The surface that this antibody Fv covered on Spt5, a transcription elongation factor from TACK group archaea, combined strands bearing aromatic and basic side chains, an acidic helical stretch and several neighbouring loops. All structures and binding effects described here were computed, and none were measured in a laboratory.

Target sequence: MEMSPYFAVRTTAGQEKSTALLIHARCISKSLPIKAIISPDEVRGFIFIEADSLHLVEQAVIGIKHVKGWVPGKVNPDEIETFLIPKSPLEGLNIGDIVEIISGPFRGMKGKVTRIDHSKEEVTLELLEAAYTLPITVHGDSIKKIVK

Starting antibody: VH: QVQLLESGGKLVKPGGSLRLSCAASGFTFSKYGMIWIRQAPGKGLEWISYINRRGTKTIYADSLMGRFTISRDNAKNSLYLQMNSLRTEDTAVYYCARGHLLGLVLGGGGGPFDHWGQGTLVTVSS VL: DIVMTQSPLSLPVTPGEPASISCRSSQSLQYSPGIYALEWYLQKPGQSPQLLIYLADDRASGVPDRFSGSGSGTDFTLKISRVEAEDAGVYYCMQSRQKTRTFGGGTKVEIK

This is the structural model for those sequences.
């Protein structure tokens, strides 16, 4: 599927959502045909606007509080695809981490990560609460990392 | 937690070849551009090469004169640097680094390098 | 290639005092108004480098607010408002305006 053009807009870090709301309100008020505004968590201080041209983006953002600038030209489609890739449930997970099982027959139990299979999005755990070592393999969606 | 671990550094003679590896974990490797940087003993940092997330675009420092090849294997979460025709001035600690996703929208070449490995020492000496 | 020039080469600082490091580029690092492709890295003794500042004035995740970056065009500054012992090391600026990256020569900050 061919994607519409995106343009990057620099904002004050931490103000991405408030800035997006202001831009959205202006677009409604002035009937500017902006198609989408994306605020990826991975890229603080930037938002991405889907529009047919840079001139539309400029109209949408110029003078808006917290806008610090915009990048001329379209964002490379390969780069936009990166922001559309779903966050892996294994992201931030390392061998040795302690996790809680949140679904399935072992729900509520805690385990230590012993193996990570990124291609299958699976994790092998050694259950901490079992009377003996019990290795189990679950999908990454079935666990959450325990914050210490 | 992002982890990058270089390996393969050793003593080699001038004119030799060596392949360095960088094992990545704790993040979705295929979302990020990757970089090699080196630091000669007692000297500053020198950017060497960049490879985009898909492995379809590479950029090299002019000083390499075509002697080095960057590559990646996304199924193995691994980054590589093939070094040929090694010279004594290639003696350095070699770091792999992860490009910040912001680099995808600003100028190419991987952007800010937000995580670095511990480095692996390559010594080129007769 | 864009040449990056840092000053001073060495900077002894008493703990609790401010520090300022200069970086100049041979060409403008401006992408567009308000967007400057300049990064700062710190290499502590015996460690690999770590990102401190990107886009001239944005702090990387986990970097204390005593670190601040400023500048535009060809002249950039890293400031540490109150130096701590853990801030010792070599500070490098890097331009990211071109596809081929170049680093400054480094500024060694020594805590006295």
């Amino acid at each position: 599927m061919e994607m519409s053009p995106y343009f990057a807009v620099r904002t004050t870090a931490g103000q991405e959502k408030s800035t997006a709301l202001l831009i959205h309100a202006r677009c409604i008020s002035k009937s500017l045909p902006i198609k989408a505004i994306i605020s990826p968590d991975e890229v603080r201080g930037f938002i991405f606007i889907e529009a047919d041209s840079l001139h539309l983006v400029e109209q949408a953002v110029i003078g808006i509080k917290h806008v610090k600038g915009w990048v001329p030209g379209k964002v490379n489609p390969d780069e936009i695809e990166t922001f559309l890739i779903p966050k892996s449930p294994l992201e931030g997970l390392n061998i040795g981490d302690i996790v809680e099982i949140i679904s399935g027959p072992f729900r509520g139990m805690k385990g230590k990560v012993t193996r990570i299979d990124h291609s299958k999005e699976e994790v092998t755990l050694e259950l901490l609460e079992a009377a003996y070592t019990l290795p189990i393999t679950v999908h990454g969606d079935s666990i959450k990392k325990i914050v210490k | 937690q992002v982890q990058l671990l270089e390996s393969g550094g050793k003593l080699v003679k001038p004119g030799g070849s060596l392949r360095l590896s960088c094992a990545a974990s704790g993040f979705t490797f295929s979302k990020y551009g990757m970089i090699w940087i080196r630091q000669a003993p007692g000297k500053g940092l020198e950017w060497i090469s960049y490879i985009n997330r898909r492995g379809t675009k590479t950029i090299y420092a002019d000083s390499l004169m075509g002697r080095f090849t960057i590559s990646r294997d996304n199924a193995k979460n691994s980054l590589y640097l093939q070094m040929n025709s090694l010279r004594t001035e290639d003696t350095a600690v070699y770091y792999c680094a992860r490009g910040h996703l912001l680099g995808l929208v600003l100028g190419g070449g991987g952007g800010p390098f937000d995580h670095w490995g511990q480095g692996t020492l390559v010594t080129v000496s007769s | 290639d864009i040449v990056m020039t840092q000053s001073p080469l060495s900077l002894p600082v008493t703990p609790g005092e401010p520090a300022s490091i200069s970086c100049r580029s041979s060409q403008s690092l401006q992408y567009s108004p308000g967007i400057y492709a300049l990064e700062w890295y710190l290499q502590k003794p015996g460690q690999s480098p770590q990102l401190l500042i990107y886009l001239a004035d944005d702090r990387a995740s986990g970097v204390p607010d005593r670190f601040s970056g400023s500048g535009s065009g060809t002249d950039f500054t890293l400031k540490i408002s109150r130096v701590e012992a853990e801030d010792a090391g070599v500070y490098y600026c890097m331009q990211s305006r071109q596809k081929t990256r170049t680093f400054g020569g480094g500024t060694k900050v020594e805590i006295k």

Residues marked HC or LC belong to the antibody's heavy or light chain, and unmarked ones to the target. Numbering is sequential along each chain. Each variant was compared with the parent sequence, the best design up to that point.

HC L104G removed a CDR-H3 side chain that rested against E79 and T82 in the acidic helix. Predicted binding was improved, and this became the parent sequence. Glycine only grazed E79, while LC D58 gained a salt bridge to K68 and HC R53 lost its hydrogen bond to T82. Leucine may have crowded this polar spot, or glycine may have let the loop settle more comfortably.

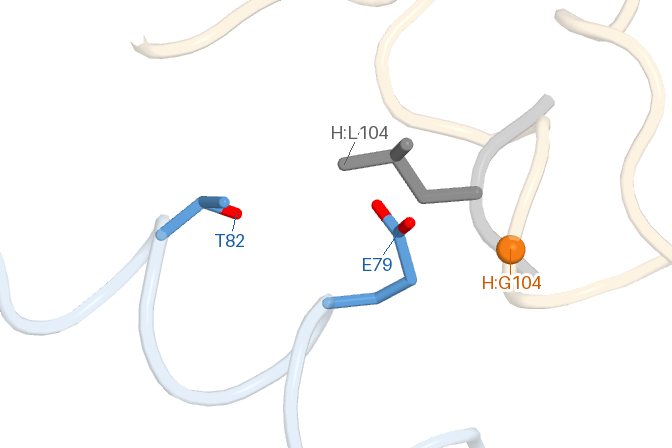
HC L104G beside E79 and T82, with the old side chain in gray, the new in orange and target residues in blue. Here and below, any dashes link polar atoms that lie close in one sampled model; the text goes by what most predictions agree on, which may be fewer bonds.

HC S30N and LC A37L together replaced two residues with no steady target contact. The pair brought a predicted gain, and both were carried forward. HC N30 brushed I85, LC L37 made no lasting contact, and HC L106 now packed against F46. An indirect effect on loop shape was plausible, but neither mutation could be credited alone.

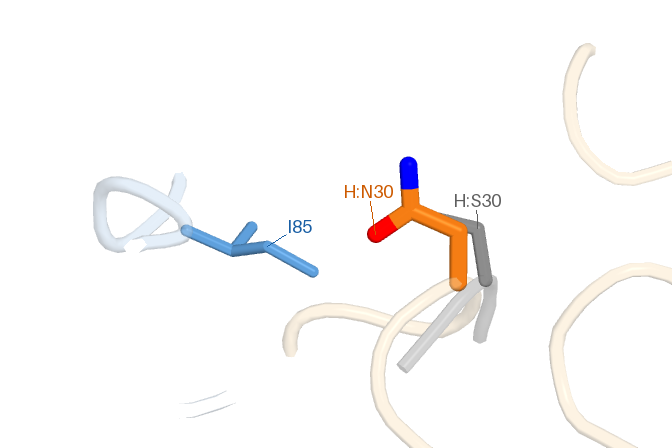
HC S30N and target residue I85.

HC N30V then replaced the asparagine that brushed I85. Predicted binding was unchanged, and the parent sequence was kept. Valine made no steady contact, suggesting that the light touch on I85 mattered little.

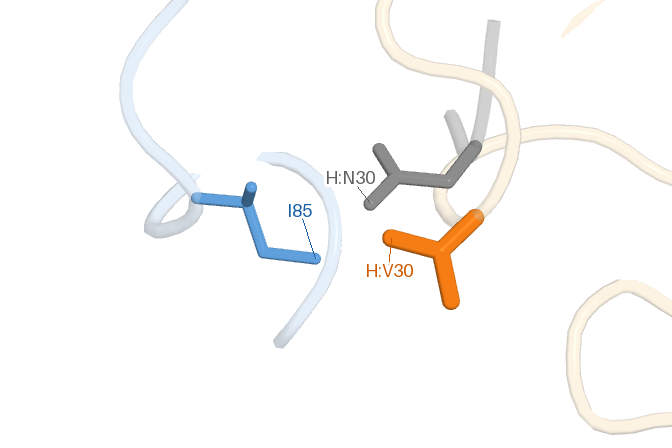
HC N30V and target residue I85.

LC Y54E altered a framework tyrosine in marginal contact with R44. Predicted binding was reduced, so the tyrosine stayed. Despite its complementary charge, glutamate formed no salt bridge with R44, which instead made a backbone hydrogen bond with LC R59. The contacts did not explain the loss, although the ring may have supported nearby loops.

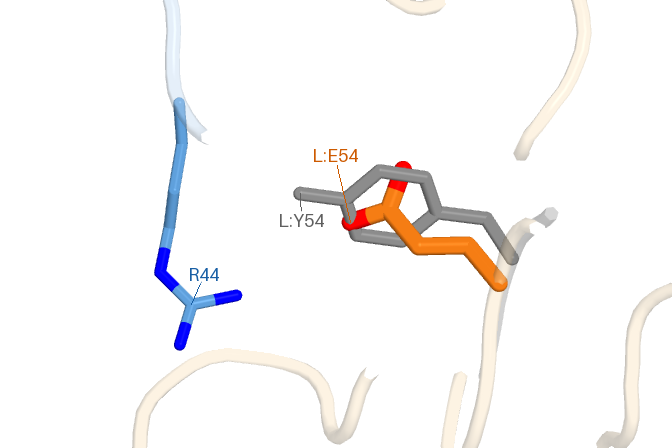
LC Y54E and target residue R44.

LC G34A and LC D58N changed two partners of R10, held respectively by a backbone hydrogen bond and a salt bridge. The result was a predicted loss, and both were dropped. Alanine kept the backbone bond, but asparagine offered R10 only a hydrogen bond, and LC D57 lost a salt bridge to K68. Removing negative charge from this basic patch was a likely cost, though the added methyl group could also have contributed.

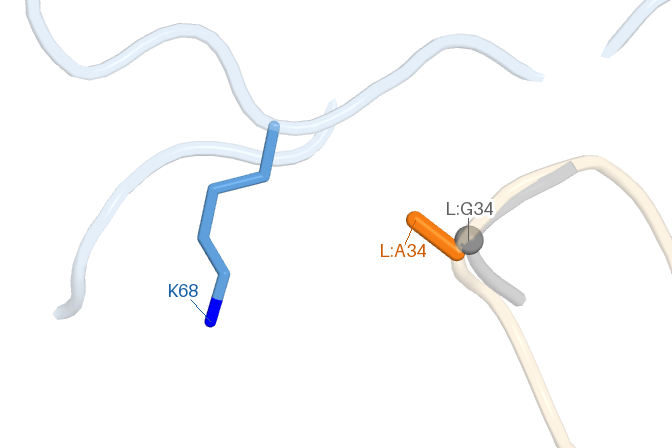
LC G34A and target residue K68.

HC L101H and HC L106F put rings in place of two CDR-H3 leucines, the first lying against E42 and V43 and the second against F46. Predicted binding was reduced, and neither was retained. Both rings kept those partners, but HC L102 shifted from F46 to F48 and F83, HC V105 left F48, and LC I35 left F46. One or both rings probably disturbed the fit of the surrounding hydrophobic cluster.

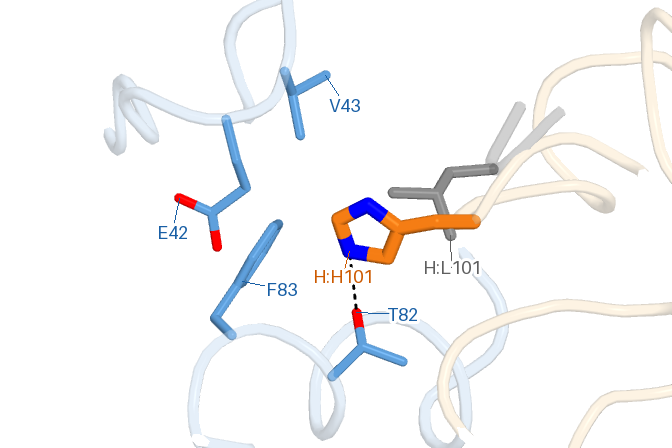
HC L101H with E42, V43, T82 and F83.

HC V105A shortened a side chain that sat against F48 and V75. This gave a predicted loss, and valine was kept. Alanine still reached F48 but not V75, so it probably filled this nonpolar site less completely.

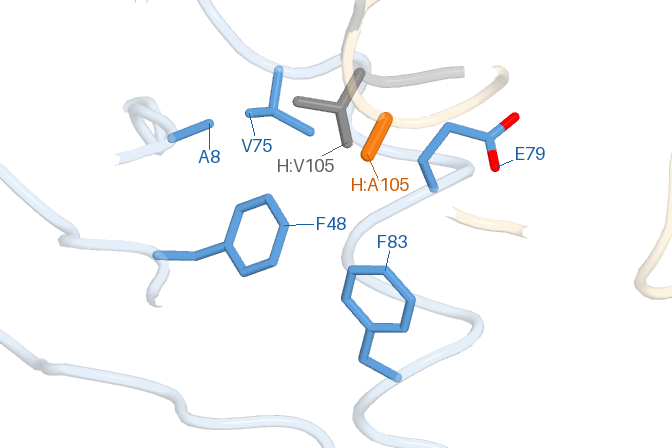
HC V105A among A8, F48, V75, E79 and F83.

HC R54K replaced an arginine that leaned on D78 and formed salt bridges with D78 and E81, while HC G104L restored leucine where glycine grazed E79. Predicted binding was reduced, leaving the parent sequence in place. Lysine bridged only to D78, and HC R53 also lost E81. Leucine packed against E79 and F83, but HC V105 lost V75 and HC L106 lost F46. This agreed with the earlier preference for glycine, although the lysine's share could not be separated.

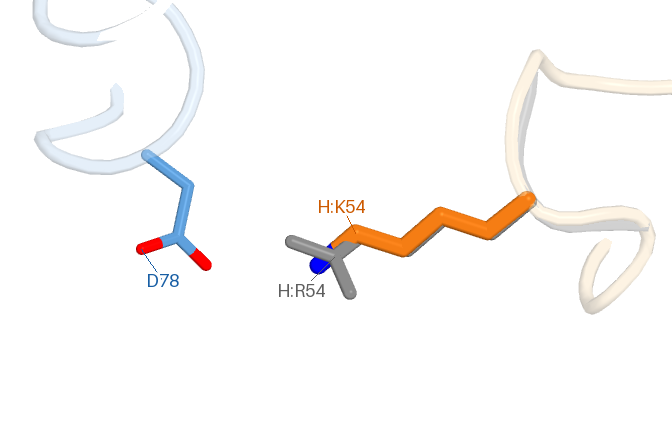
HC R54K near D78, with the old binder laid onto the new pose.

HC F27Y added a hydroxyl to a CDR-H1 ring that skimmed E91 and G92. Predicted binding was unchanged, and the mutation was not adopted. Tyrosine made the same faint contacts, its hydroxyl apparently finding no target partner.

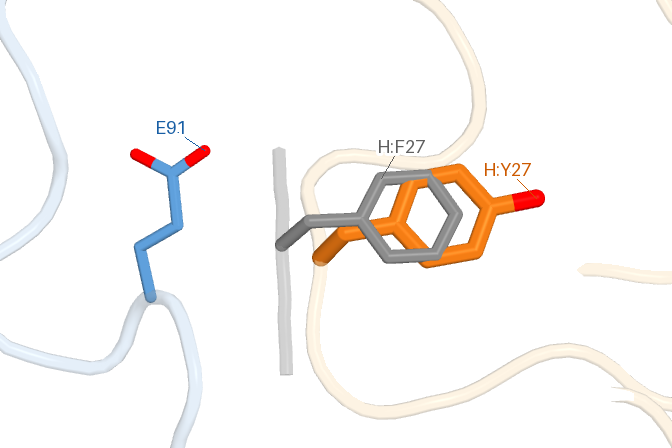
HC F27Y and target residue E91.

HC R54H changed, by itself, the arginine paired with D78 and E81. There was no predicted gain or loss, and arginine stayed. Histidine hydrogen-bonded to D78, and HC R53 lost its bridge to E81. The salt bridges to E81 thus seemed dispensable, perhaps because exposed charges are already well satisfied by water.

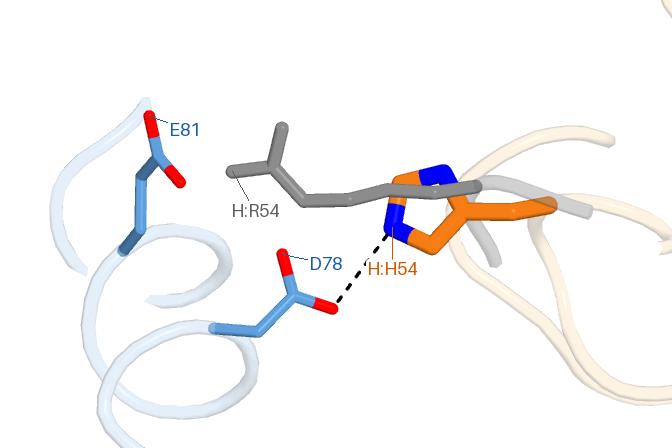
HC R54H with D78 and E81.

HC G26Q added a side chain where glycine made a backbone-to-backbone hydrogen bond with G92. Predicted binding stayed about the same, as did the parent sequence. Glutamine bonded to N94 instead, in what looked like an even exchange.

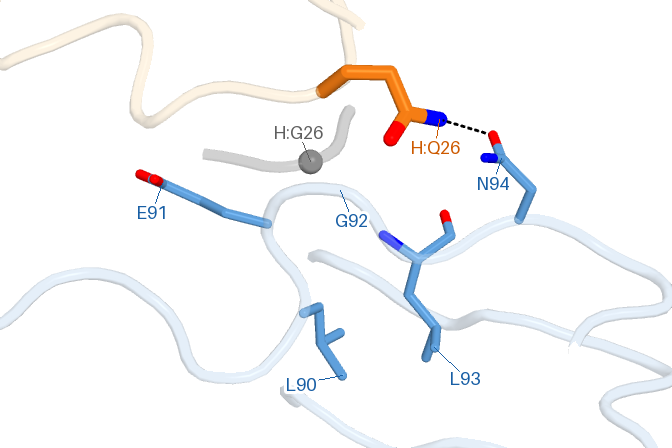
HC G26Q beside the target stretch from L90 to N94.

LC Y31L replaced a CDR-L1 tyrosine lying against V71. Predicted binding was improved, and leucine entered the parent sequence. It kept the V71 contact, while LC I35 gained packing against W70 and V71, and HC R54 lost some against D78. The smaller aliphatic side chain probably let the loop nestle closer to this hydrophobic patch.

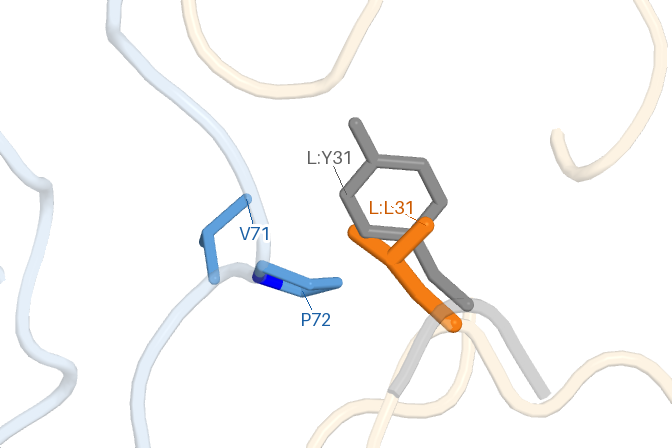
LC Y31L with V71 and P72.

HC G104K placed lysine where glycine grazed E79, and LC L31F put a ring in place of the leucine on V71. The predicted loss was large, and both were discarded. Lysine formed a salt bridge with E79 and a hydrogen bond with T82, and phenylalanine still touched V71. However, HC L106 lost F46, LC I35 lost V71 and HC K31 lost I85. Bulk at either site may have displaced neighbours, echoing the earlier leucine at HC 104 and tyrosine at LC 31, and the new polar bonds evidently did not compensate.

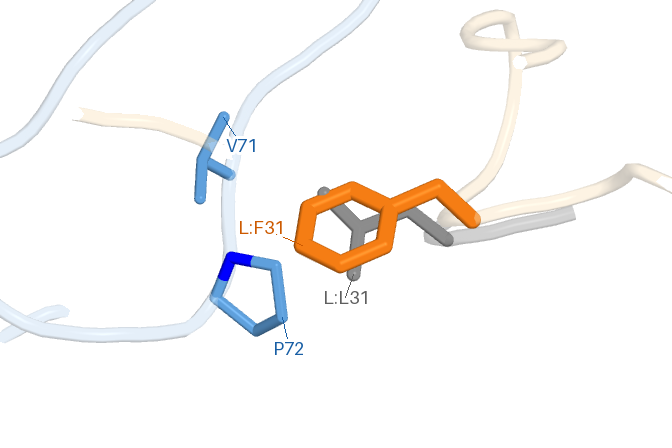
LC L31F with V71 and P72.

HC V105H changed the valine that rested on F48. Predicted binding was reduced, so valine remained. Histidine left F48 for V71, V75 and E79, adding a backbone hydrogen bond to E79, while HC L102 picked up F48. Together with the alanine result, this suggested that a nonpolar side chain of the right size mattered more than reaching additional residues.

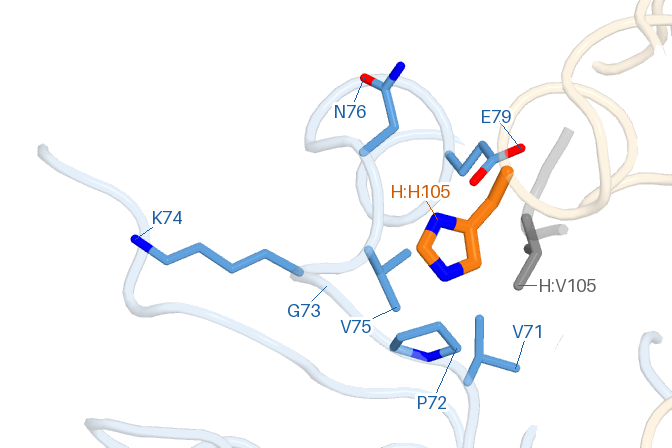
HC V105H beside E79 and the target stretch from V71 to N76.

HC F27L removed the ring that now skimmed only E91. Predicted binding was unchanged, and phenylalanine was kept. Leucine lightly touched E91 and G92, HC T28 gained a hydrogen bond to the S88 backbone, and HC Q1 lost one to N94. As with tyrosine, this edge of the interface appeared tolerant.

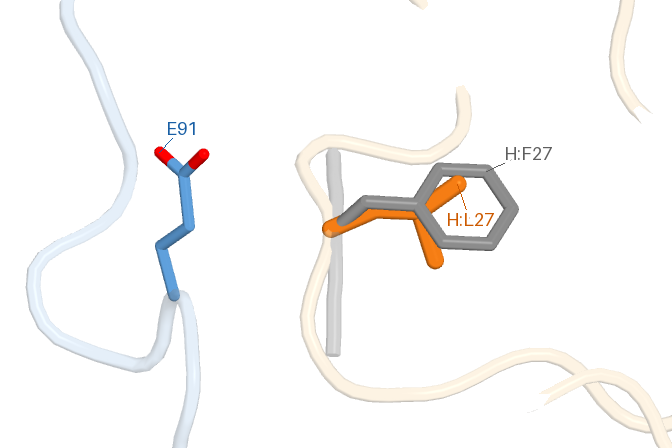
HC F27L and target residue E91.

HC R54Y replaced the arginine bridging to D78, and LC S32R replaced a serine that hydrogen-bonded to the W70 backbone and lay against P72. A large predicted loss followed, and neither was carried forward. The complex could not be modelled with confidence, so no new contacts could be assigned. Arginine may have been too bulky for the serine's site, but the tyrosine could not be ruled out.

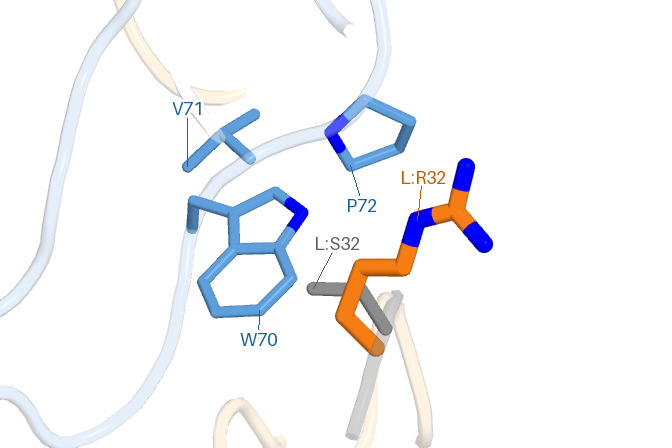
LC S32R with W70, V71 and P72.

The best design overall carried HC S30N, HC L104G, LC Y31L and LC A37L. Its predicted binding was greatly improved over the start, with moderate confidence in the modelled interface.

Final antibody: VH: QVQLLESGGKLVKPGGSLRLSCAASGFTFNKYGMIWIRQAPGKGLEWISYINRRGTKTIYADSLMGRFTISRDNAKNSLYLQMNSLRTEDTAVYYCARGHLLGGVLGGGGGPFDHWGQGTLVTVSS VL: DIVMTQSPLSLPVTPGEPASISCRSSQSLQLSPGIYLLEWYLQKPGQSPQLLIYLADDRASGVPDRFSGSGSGTDFTLKISRVEAEDAGVYYCMQSRQKTRTFGGGTKVEIK

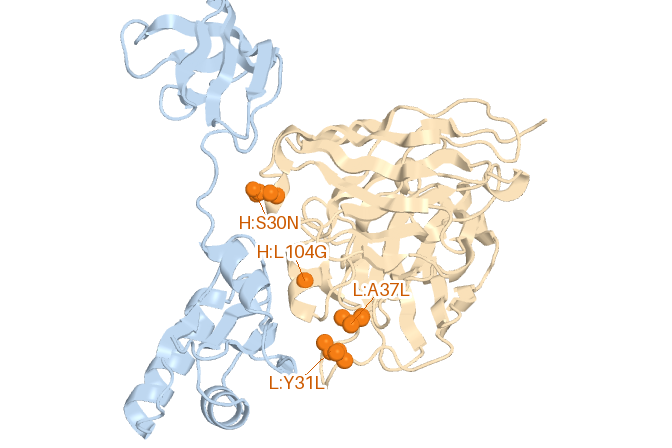
The whole final complex, with the target in pale blue, the antibody in pale orange and side chains that differ from the start as orange spheres.

For this target, the predictions favored a hydrophobic centre flanked by complementary charges. CDR-H3 covered V43, F46 and F48 with aliphatic side chains: leucines at HC 101, 102 and 106, and valine at HC 105, where both alanine and histidine fared worse. Glycine was favored at HC 104, beside E79. Around W70, V71 and P72, the preferred arrangement was leucine at LC 31, a small hydrogen-bonding serine at LC 32 and isoleucine at LC 35.

On the flanks, aspartates at LC 57 and 58 met R10, while HC K31 and HC R53 met E42 and the acidic helix. HC 26, 27, 30 and 54 each tolerated some substitution. The predictions argued against replacing LC Y54 with glutamate and, less directly because those mutations came in pairs, against removing negative charge near R10 or adding bulk that displaced the packing on F46, F48 and V71.